The target was EspR, a nucleoid-associated protein from Actinomycetes. Its binding site consisted of a β-strand together with the helices and loops around it. All structures and outcomes described here were predicted by computation, and none came from an experiment.

Target sequence: MKHLAPTLGQKLDRLFAFYHHRDEPELTTQAVATLVGQRIGEPVTVELLANARAGDVESLPTAMADALCDLFGVDRDYLRLSGSKDIDIDQRLRLWTAIRDRGLNHFAARATTMTREDLEMLIAEVNRFPVQRRVNAS

Starting minibinder, 65 residues: DEIIIIDKRRVGKIEIFVVEDEESFKLFVEKFGPVIFANFDDDYKEYKEAKKAFLNGEGFFYPNQ

The predicted pose of the binder on its target:
């Protein structure tokens, strides 16, 4: 079974959804545009980034894409590539987000091999856990 | 010194464990070696490093191929 590469808009939304602690809001598009602009030394409009998130932009300048990855703490290959390593990075982001949202503070998984199909099964199983209460964050 | 597992599941060839606390988790990792793990208790600085390692694929633990 083959996995489709995420689009640019899907990747951006994934990064916003990933980059926060449980029970905290996502960074706003405006806040991210400001921070990226500071990193590259050129203004980045909120409109450009919002259009990219909406799927209305097919590509970003490399410097902006790299700064986004650096800001979110993700490998630059995530926004530079399509149909290869970006699929694997996207699965890890989805798995991390699923574990976070379920409140599974001390989670471990073991397997002799871990294919993309295995990771999809793991993500699906994590999403079947009841949401755990976070004592110190509630 | 004991490992307290509060939930155990299997999906295909993947074994999933939810461990009770940080102490049990450390013992689990020592006993079973490299596993996929996540600790989302934000009070500990080393968990920031675990997040980075996980995203880099360093948290996928399977026997040497």
């Amino acid at each position: 079974m083959k996995h489709l590469a995420p689009t640019l808009g899907q990747k951006l939304d994934r990064l916003f959804a990933f980059y926060h602690h449980r029970d905290e809001p996502e960074l706003t598009t405006q806040a991210v545009a400001t921070l990226v602009g500071q990193r590259i030394g050129e203004p980045v409009t909120v409109e450009l980034l919002a259009n990219a998130r909406a799927g209305d932009v097919e590509s970003l300048p490399t410097a902006m894409a790299d700064a986004l990855c650096d800001l979110f703490g993700v490998d630059r290959d995530y926004l530079r590539l399509s149909g290869s390593k970006d699929i694997d990075i996207d699965q890890r982001l989805r798995l991390w987000t699923a574990i976070r949202d379920r409140g599974l503070n001390h989670f471990a998984a073991r397997a002799t091999t871990m294919t993309r199909e295995d990771l999809e099964m793991l993500i699906a199983e994590v999403n079947r856990f009841p949401v755990q209460r976070r004592v110190n964050a509630s | 010194d004991e490992i307290i597992i509060i939930d155990k599941r299997r999906v295909g060839k993947i074994e999933i464990f939810v461990v009770e606390d940080e102490e049990s988790f450390k013992l689990f990792v020592e006993k079973f070696g490299p596993v996929i793990f996540a600790n989302f208790d934000d009070d500990y600085k080393e968990y920031k490093e675990a997040k980075k390692a996980f995203l880099n694929g360093e948290g996928f633990f399977y026997p040497n191929q």

The binder's second strand paired with the target's strand, His106 to Arg110, and its third strand also hydrogen-bonded to that backbone. Each design was made from, and compared with, the best one so far, called the working design.

The first design had tyrosine in place of Phe17, phenylalanine in place of Val19 and leucine in place of Phe40. Phe17 and Val19 paired with the backbone of target Ala108 and His106, respectively, while loop residue Phe40 grazed target Asn105. Predicted binding was essentially unchanged, and the set was not kept. The pairing survived, and Phe19 lay against target His106 and Ala108, but binder Phe25 lost that histidine, so gains and losses may have cancelled.

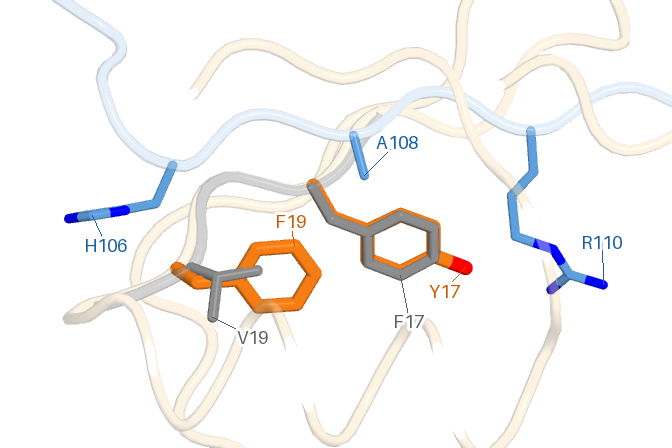
Tyrosine in place of Phe17 and phenylalanine in place of Val19, with old side chains gray, new ones orange and target His106, Ala108 and Arg110 blue. Each close-up shows one of several predicted models, with close polar atoms joined by dashes; the text goes by what most predictions agree on, which may be fewer bonds.

Leucine went in place of Phe25, which rested on target His106 and Ala108 from the binder's first helix. The substitution was predicted to be beneficial and was carried forward. Leu25 touched only the histidine, but binder Phe37 reached target Ala108 and binder Phe40 paired with the backbone of target Asn105. The smaller side chain possibly let its neighbours settle closer.

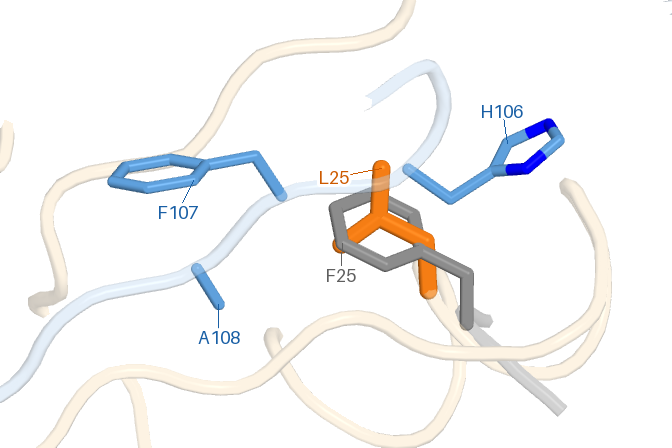
Leucine in place of Phe25, beside target His106, Phe107 and Ala108.

In the first strand, isoleucine was put in place of Arg9, which formed a salt bridge with target Glu125 and leaned on target Phe129. Predicted binding was greatly reduced, and the arginine stayed. No reliable pose emerged, so losing the charge pair was only a plausible explanation.

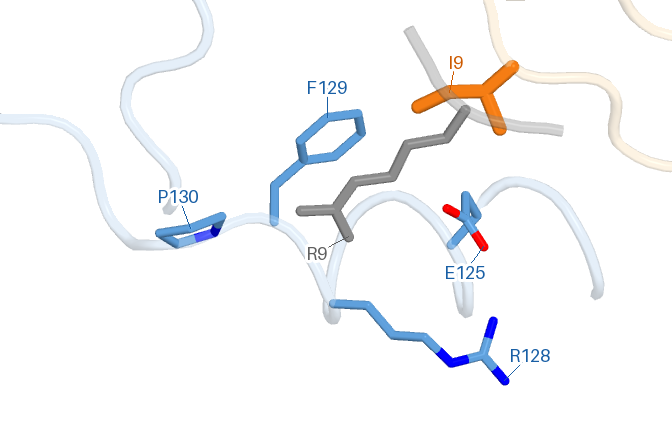
Isoleucine in place of Arg9, near target Glu125, Arg128 and Phe129.

Another design had valine in place of Ile14, a second-strand residue touching target Met114, Asp118 and Leu122. It was predicted to be neutral and was not adopted. Valine no longer reached the aspartate but held the methionine and leucine, suggesting that the hydrophobic contacts mattered more.

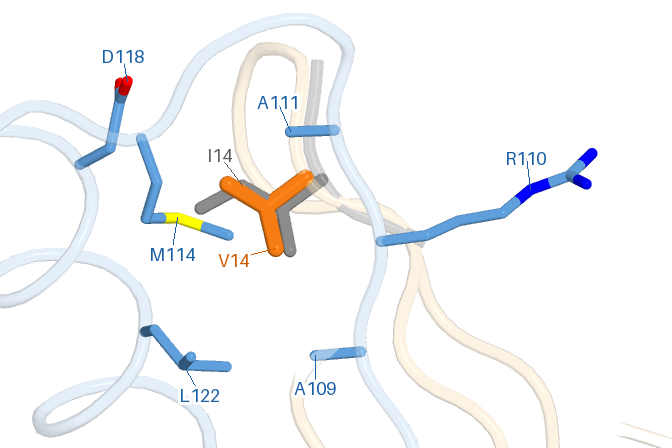
Valine in place of Ile14, with target Met114, Asp118 and Leu122.

Tyrosine was tried in place of Val11, which sat against target Met121 and Glu125 from the first strand. The design underperformed by a wide margin in silico and was dropped. Tyr11 found no stable partner, and the salt bridge from binder Arg9 to target Glu125 disappeared. The ring was probably too bulky for this strand to lie against the target helix.

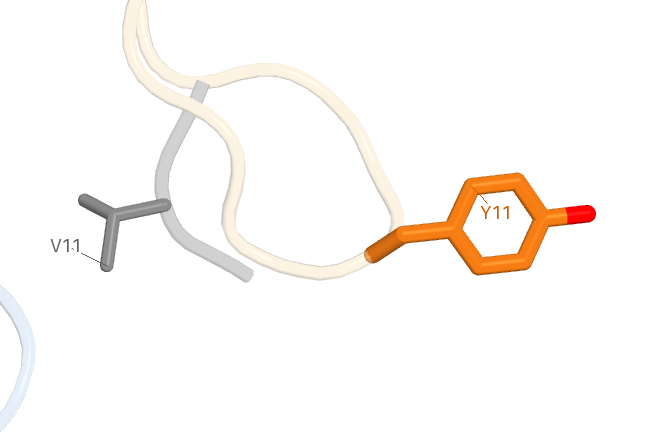
Tyrosine in place of Val11, with the old binder overlaid on the new pose and no target residue close enough to draw.

Alanine went in place of Phe40, which by now lay against target Trp96, Ile99, Arg100 and Asn105. This was expected to hurt, and the working design stood. Ala40 contacted target Gly103 and Leu104 instead, retaining a hydrogen bond to Asn105. A methyl group was presumably too short to cover the hydrophobic surface around the tryptophan.

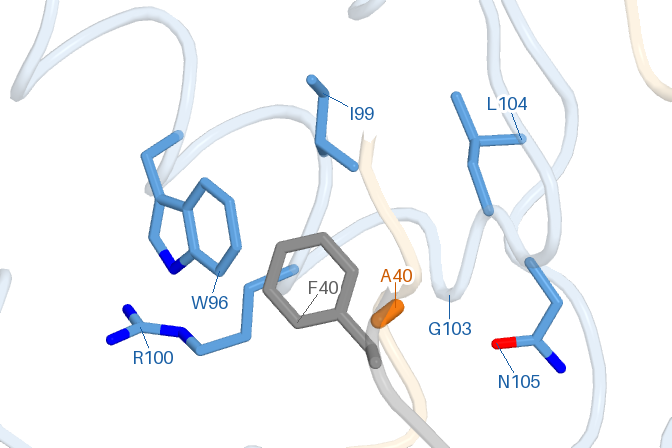
Alanine in place of Phe40, with target Trp96, Ile99, Leu104 and Asn105.

The next design combined lysine in place of Phe17, tyrosine in place of Phe37 and lysine in place of Tyr47. On the target, the first of these rings had touched Arg110, the second Ala108, and the third His21 and Trp96. The combination was predicted to be strongly deleterious and was discarded. Lys17 kept its backbone pairing but left target Arg110, perhaps through charge repulsion, and Lys47 lost target His21. Tyr37 gained target Trp96, Ile99 and Phe107. No substitution could be blamed individually.

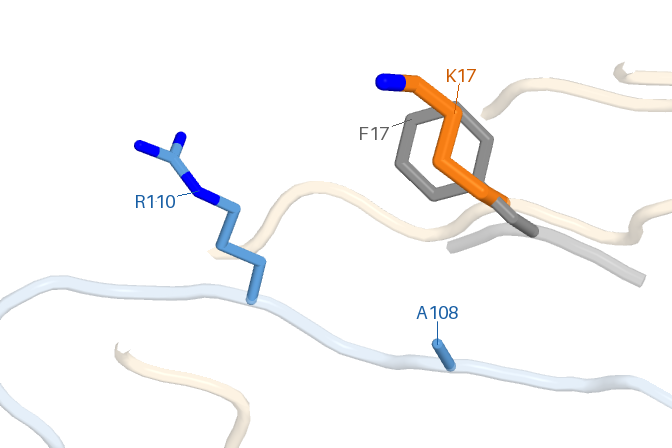
Lysine in place of Phe17, beside target Ala108 and Arg110.

Two loop positions changed together, with serine in place of Val35 and leucine in place of Phe40. Val35 had touched target Arg110, and Phe40 the patch around target Trp96. Predicted binding was improved, and this became the working design. Ser35 hydrogen-bonded to the backbone of target Ala109 and Ala111, while Leu40 still covered target Trp96, Ile99 and Arg100. The added bonds may have extended the strand pairing, although neither substitution was tested alone.

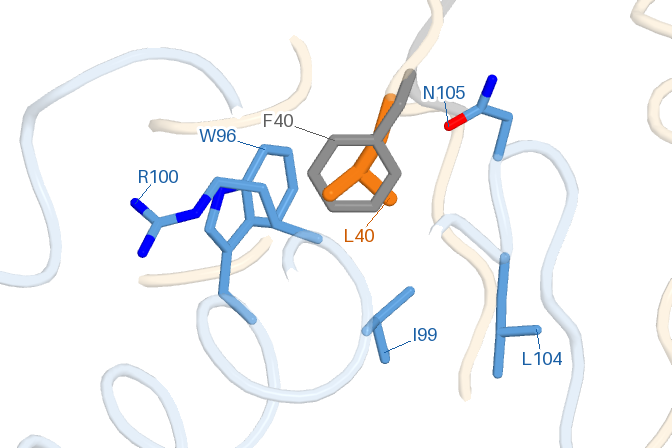
Leucine in place of Phe40, with target Trp96, Ile99 and Arg100.

Valine in place of Asp7 came with isoleucine in place of Phe17 and leucine in place of Ile36. Asp7 had contacted target Phe129, Phe17 target Ala108 and Arg110, and Ile36 target Leu95, Ala109 and Met114. The set was expected to hurt severely and was rejected. The binder could not be placed with confidence, leaving no contacts to explain why. Altering all three strands at once may have disturbed its sheet.

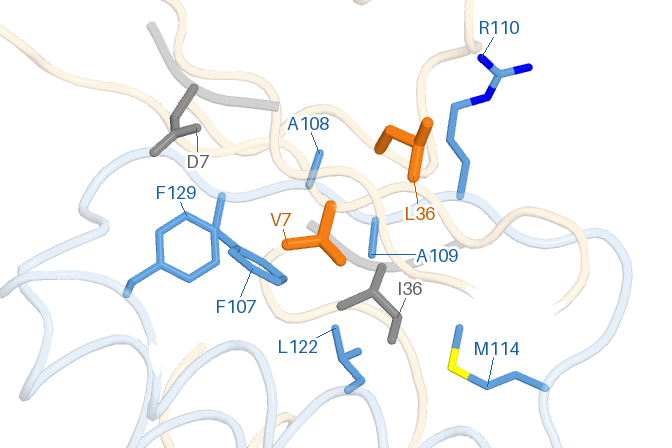
Leucine in place of Ile36 and valine in place of Asp7, overlaid on the earlier pose near target Ala109, Met114 and Phe129.

A further design had phenylalanine in place of Val19, lysine in place of Tyr44 and serine in place of Ala50. Val19 lay on target His106, Tyr44 had no lasting target contact, and Ala50 only brushed target Trp96. It outperformed the working design in silico, and all three substitutions were kept. Phe19 added target Ala108, while the other two gained nothing directly. The ring was a possible cause, but it had also appeared in the neutral first design, so its role remained uncertain.

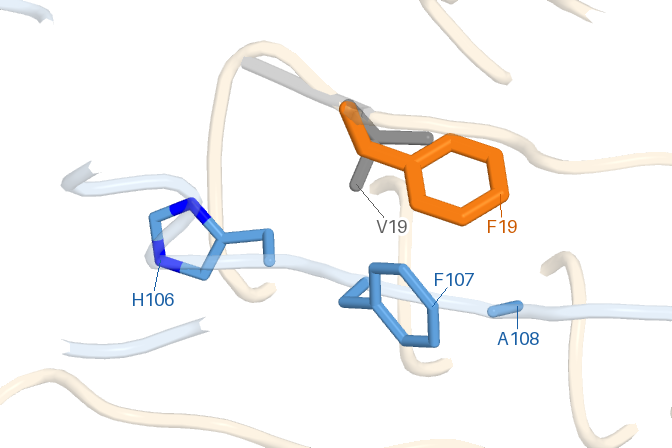
Phenylalanine in place of Val19, beside target His106, Phe107 and Ala108.

Next came phenylalanine in place of Lys51, tryptophan in place of Phe60 and leucine in place of Pro63. Lys51, in the second helix, had hydrogen-bonded to the backbone of target Phe18 and Tyr19. Phe60 had rested on target Arg92, Leu95 and Leu119, and Pro63 had no consistent partner. Predicted binding was sharply reduced, and none was retained. The binder shifted: Phe51 lacked the hydrogen bonds, Trp60 moved to target Arg110, and Leu63 settled on target Trp96 and Ile99. The new contacts apparently could not make up for the rearrangement.

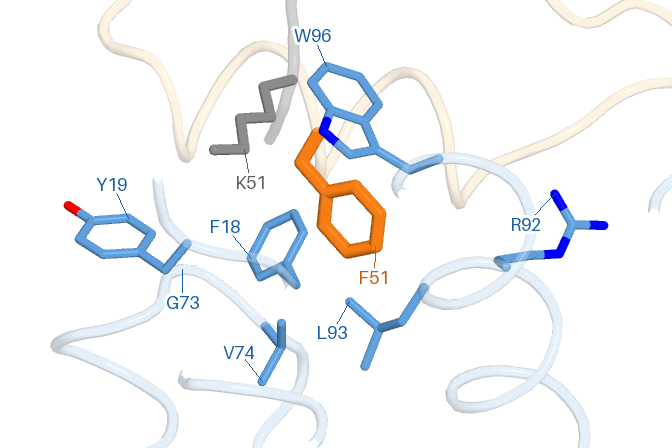
Phenylalanine in place of Lys51, with target Phe18, Tyr19, Leu93 and Trp96.

Tryptophan was put in place of Tyr47, a second-helix residue lying against target His21 and Trp96. It was predicted to be deleterious, so the tyrosine remained. Trp47 had the same partners, but binder Asp41 and Lys51 lost hydrogen bonds to target His106 and Phe18, respectively. The larger ring may have nudged its neighbours out of position.

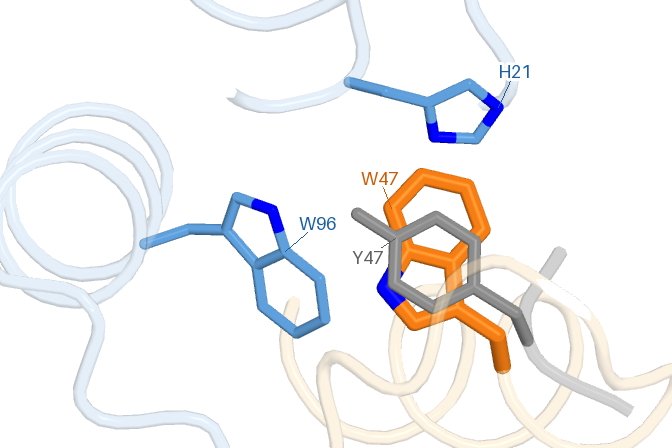
Tryptophan in place of Tyr47, beside target His21 and Trp96.

Tyrosine in place of Ile16 was joined by tryptophan in place of Pro34 and leucine in place of Asn39. Ile16 had nestled among target Phe107, Leu122, Glu125 and Phe129, Pro34 had touched target Ala108, and Asn39 made only glancing contact. The design underperformed in silico and was set aside. Tyr16 added a hydrogen bond to target Glu125, Trp34 reached target Ala109 and Arg110, and Leu39 stayed peripheral. However, binder Phe28 lost target Arg110 and binder Asp41 lost target His106, possibly because of the added bulk.

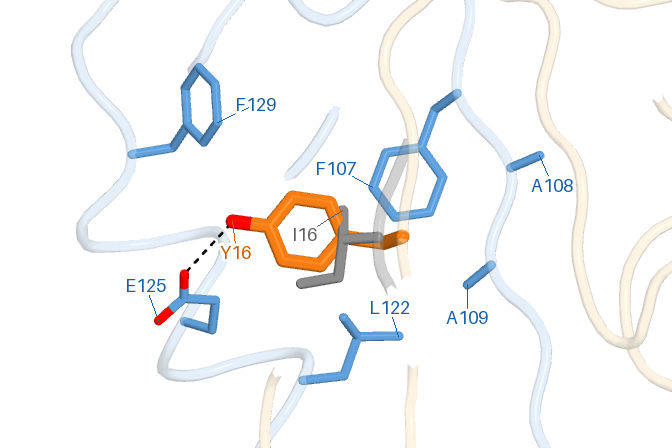
Tyrosine in place of Ile16, among target Phe107, Leu122, Glu125 and Phe129.

In the third strand, valine went in place of Phe37, which touched target Ala108. The substitution was expected to help and entered the working design. Val37 merely skimmed target Phe107, and binder Ser35 lost its hydrogen bonds to the target. Yet binder Arg9, Val11 and Ile36 gained packing against target Glu125, Leu122 and Ala109, respectively. A compact, strand-favoring residue may have seated the whole sheet better.

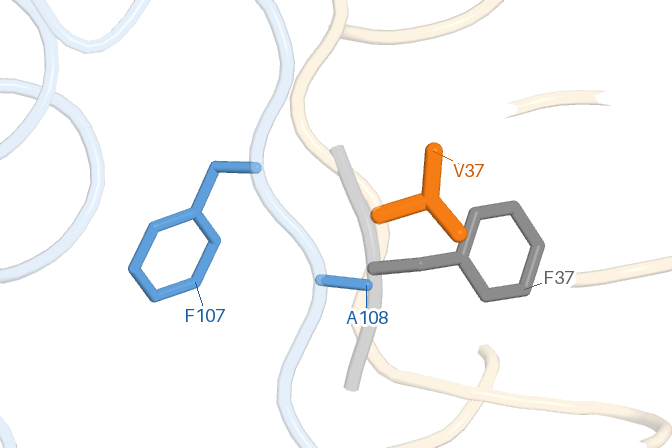
Valine in place of Phe37, near target Phe107 and Ala108.

Tyrosine was tried in place of Phe28, which met target Ala108 and Arg110 from the first helix. Predicted binding was about the same, and the phenylalanine stayed. Tyr28 kept the alanine, but both it and binder Phe17 lost the arginine, suggesting that this packing was not essential.

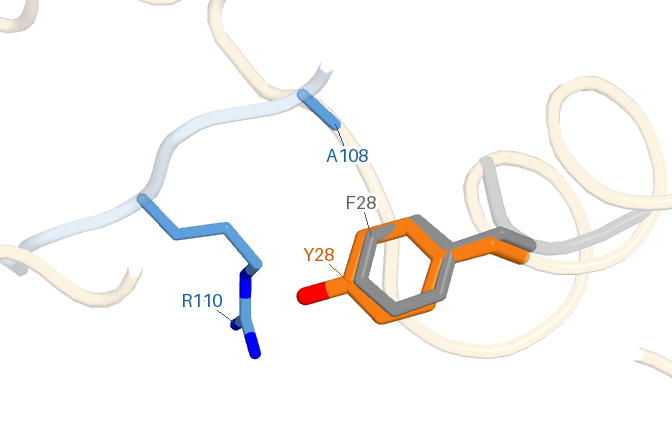
Tyrosine in place of Phe28, with target Ala108 and Arg110.

Another design carried valine in place of Asn39, methionine in place of Leu40 and arginine in place of Phe54. Asn39 scarcely met the target, Leu40 covered target Trp96, Arg100 and Asn105, and Phe54 pressed on target Arg92, Leu95, Trp96 and Ile99 from the second helix. The set was predicted to be highly deleterious and was dropped. Val39 stayed marginal and Met40 held its patch, but Arg54 kept only a faint contact with target Trp96. Placing a positive charge on a largely hydrophobic surface beside an arginine was the likeliest cause, though it was not isolated.

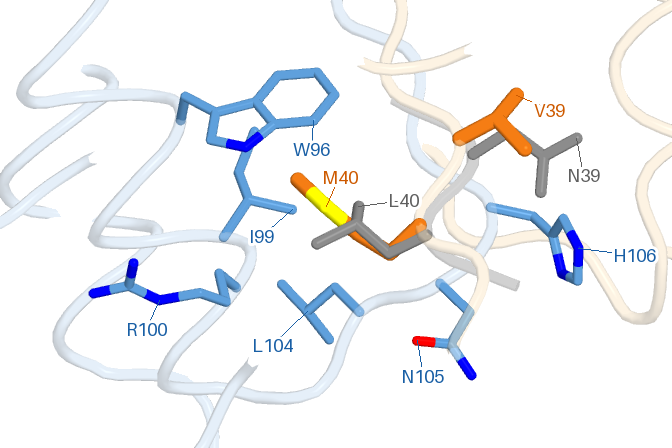
Methionine in place of Leu40 and valine in place of Asn39, with target Trp96, Ile99, Arg100 and Asn105.

Tyrosine in place of Glu15 was combined with asparagine in place of Asp21 and lysine in place of Asp42. Glu15 had paired with the backbone of target Arg110, Asp21 had grazed target His106, and Asp42 had formed a salt bridge with target Arg134. The design was predicted to be neutral and was not kept. Tyr15 and Asn21 behaved like their predecessors, while Lys42 traded the salt bridge for contact with target His21. New hydrogen bonds from binder Gly33, Pro34 and Tyr47 may have offset that loss.

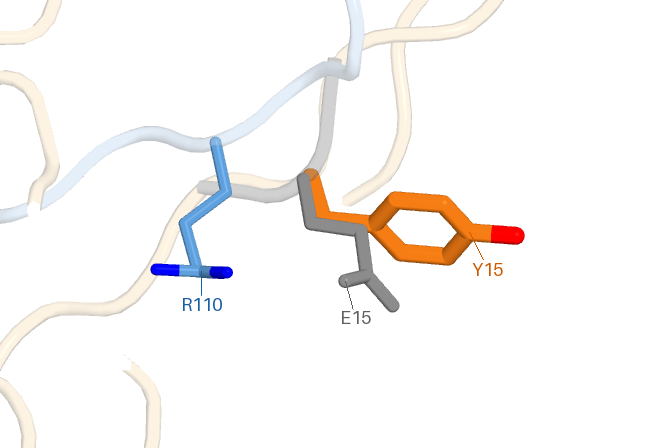
Tyrosine in place of Glu15, beside target Arg110.

The best design overall had phenylalanine in place of Val19, leucine in place of Phe25, serine in place of Val35, valine in place of Phe37, leucine in place of Phe40, lysine in place of Tyr44 and serine in place of Ala50. It far outperformed the start in silico, and its interface was modelled with confidence.

Final sequence: DEIIIIDKRRVGKIEIFVFEDEESLKLFVEKFGPSIVANLDDDKKEYKESKKAFLNGEGFFYPNQ

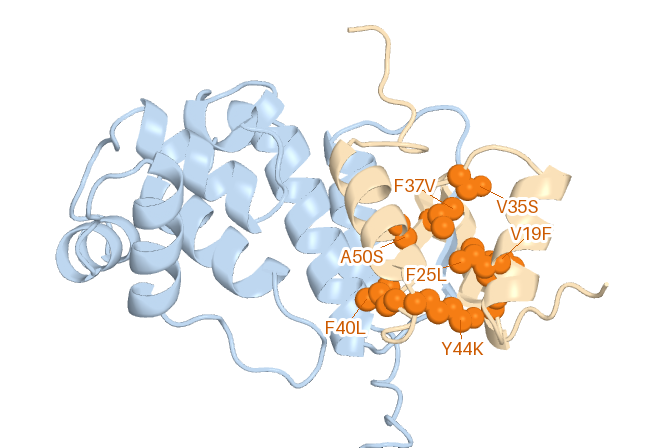
The final complex, with the target pale blue, the binder pale orange and side chains that differ from the start as orange spheres.

The predictions favored a binder that paired with the backbone of target Asn105 to Arg110 through positions 15, 17 and 19, and again through 36, 38 and 40. Beside this pairing, they preferred smaller aliphatic residues to phenylalanine at binder positions 25 and 37. Facing target Met114 to Phe129, they favored compact hydrophobic side chains at binder positions 11, 14 and 16, with Arg9 opposite target Glu125. The surface around target Trp96 was best served by a sizeable hydrophobic residue at binder position 40, together with Tyr47, Lys51 and Phe54, although the last two were changed only in combinations.

The substitutions to avoid, by these predictions, were isoleucine at binder position 9, tyrosine at 11, alanine at 40 and tryptophan at 47. Positive charge at 17 or 54 and added bulk at 16 were also suspect, on the weaker evidence of designs that changed several residues at once.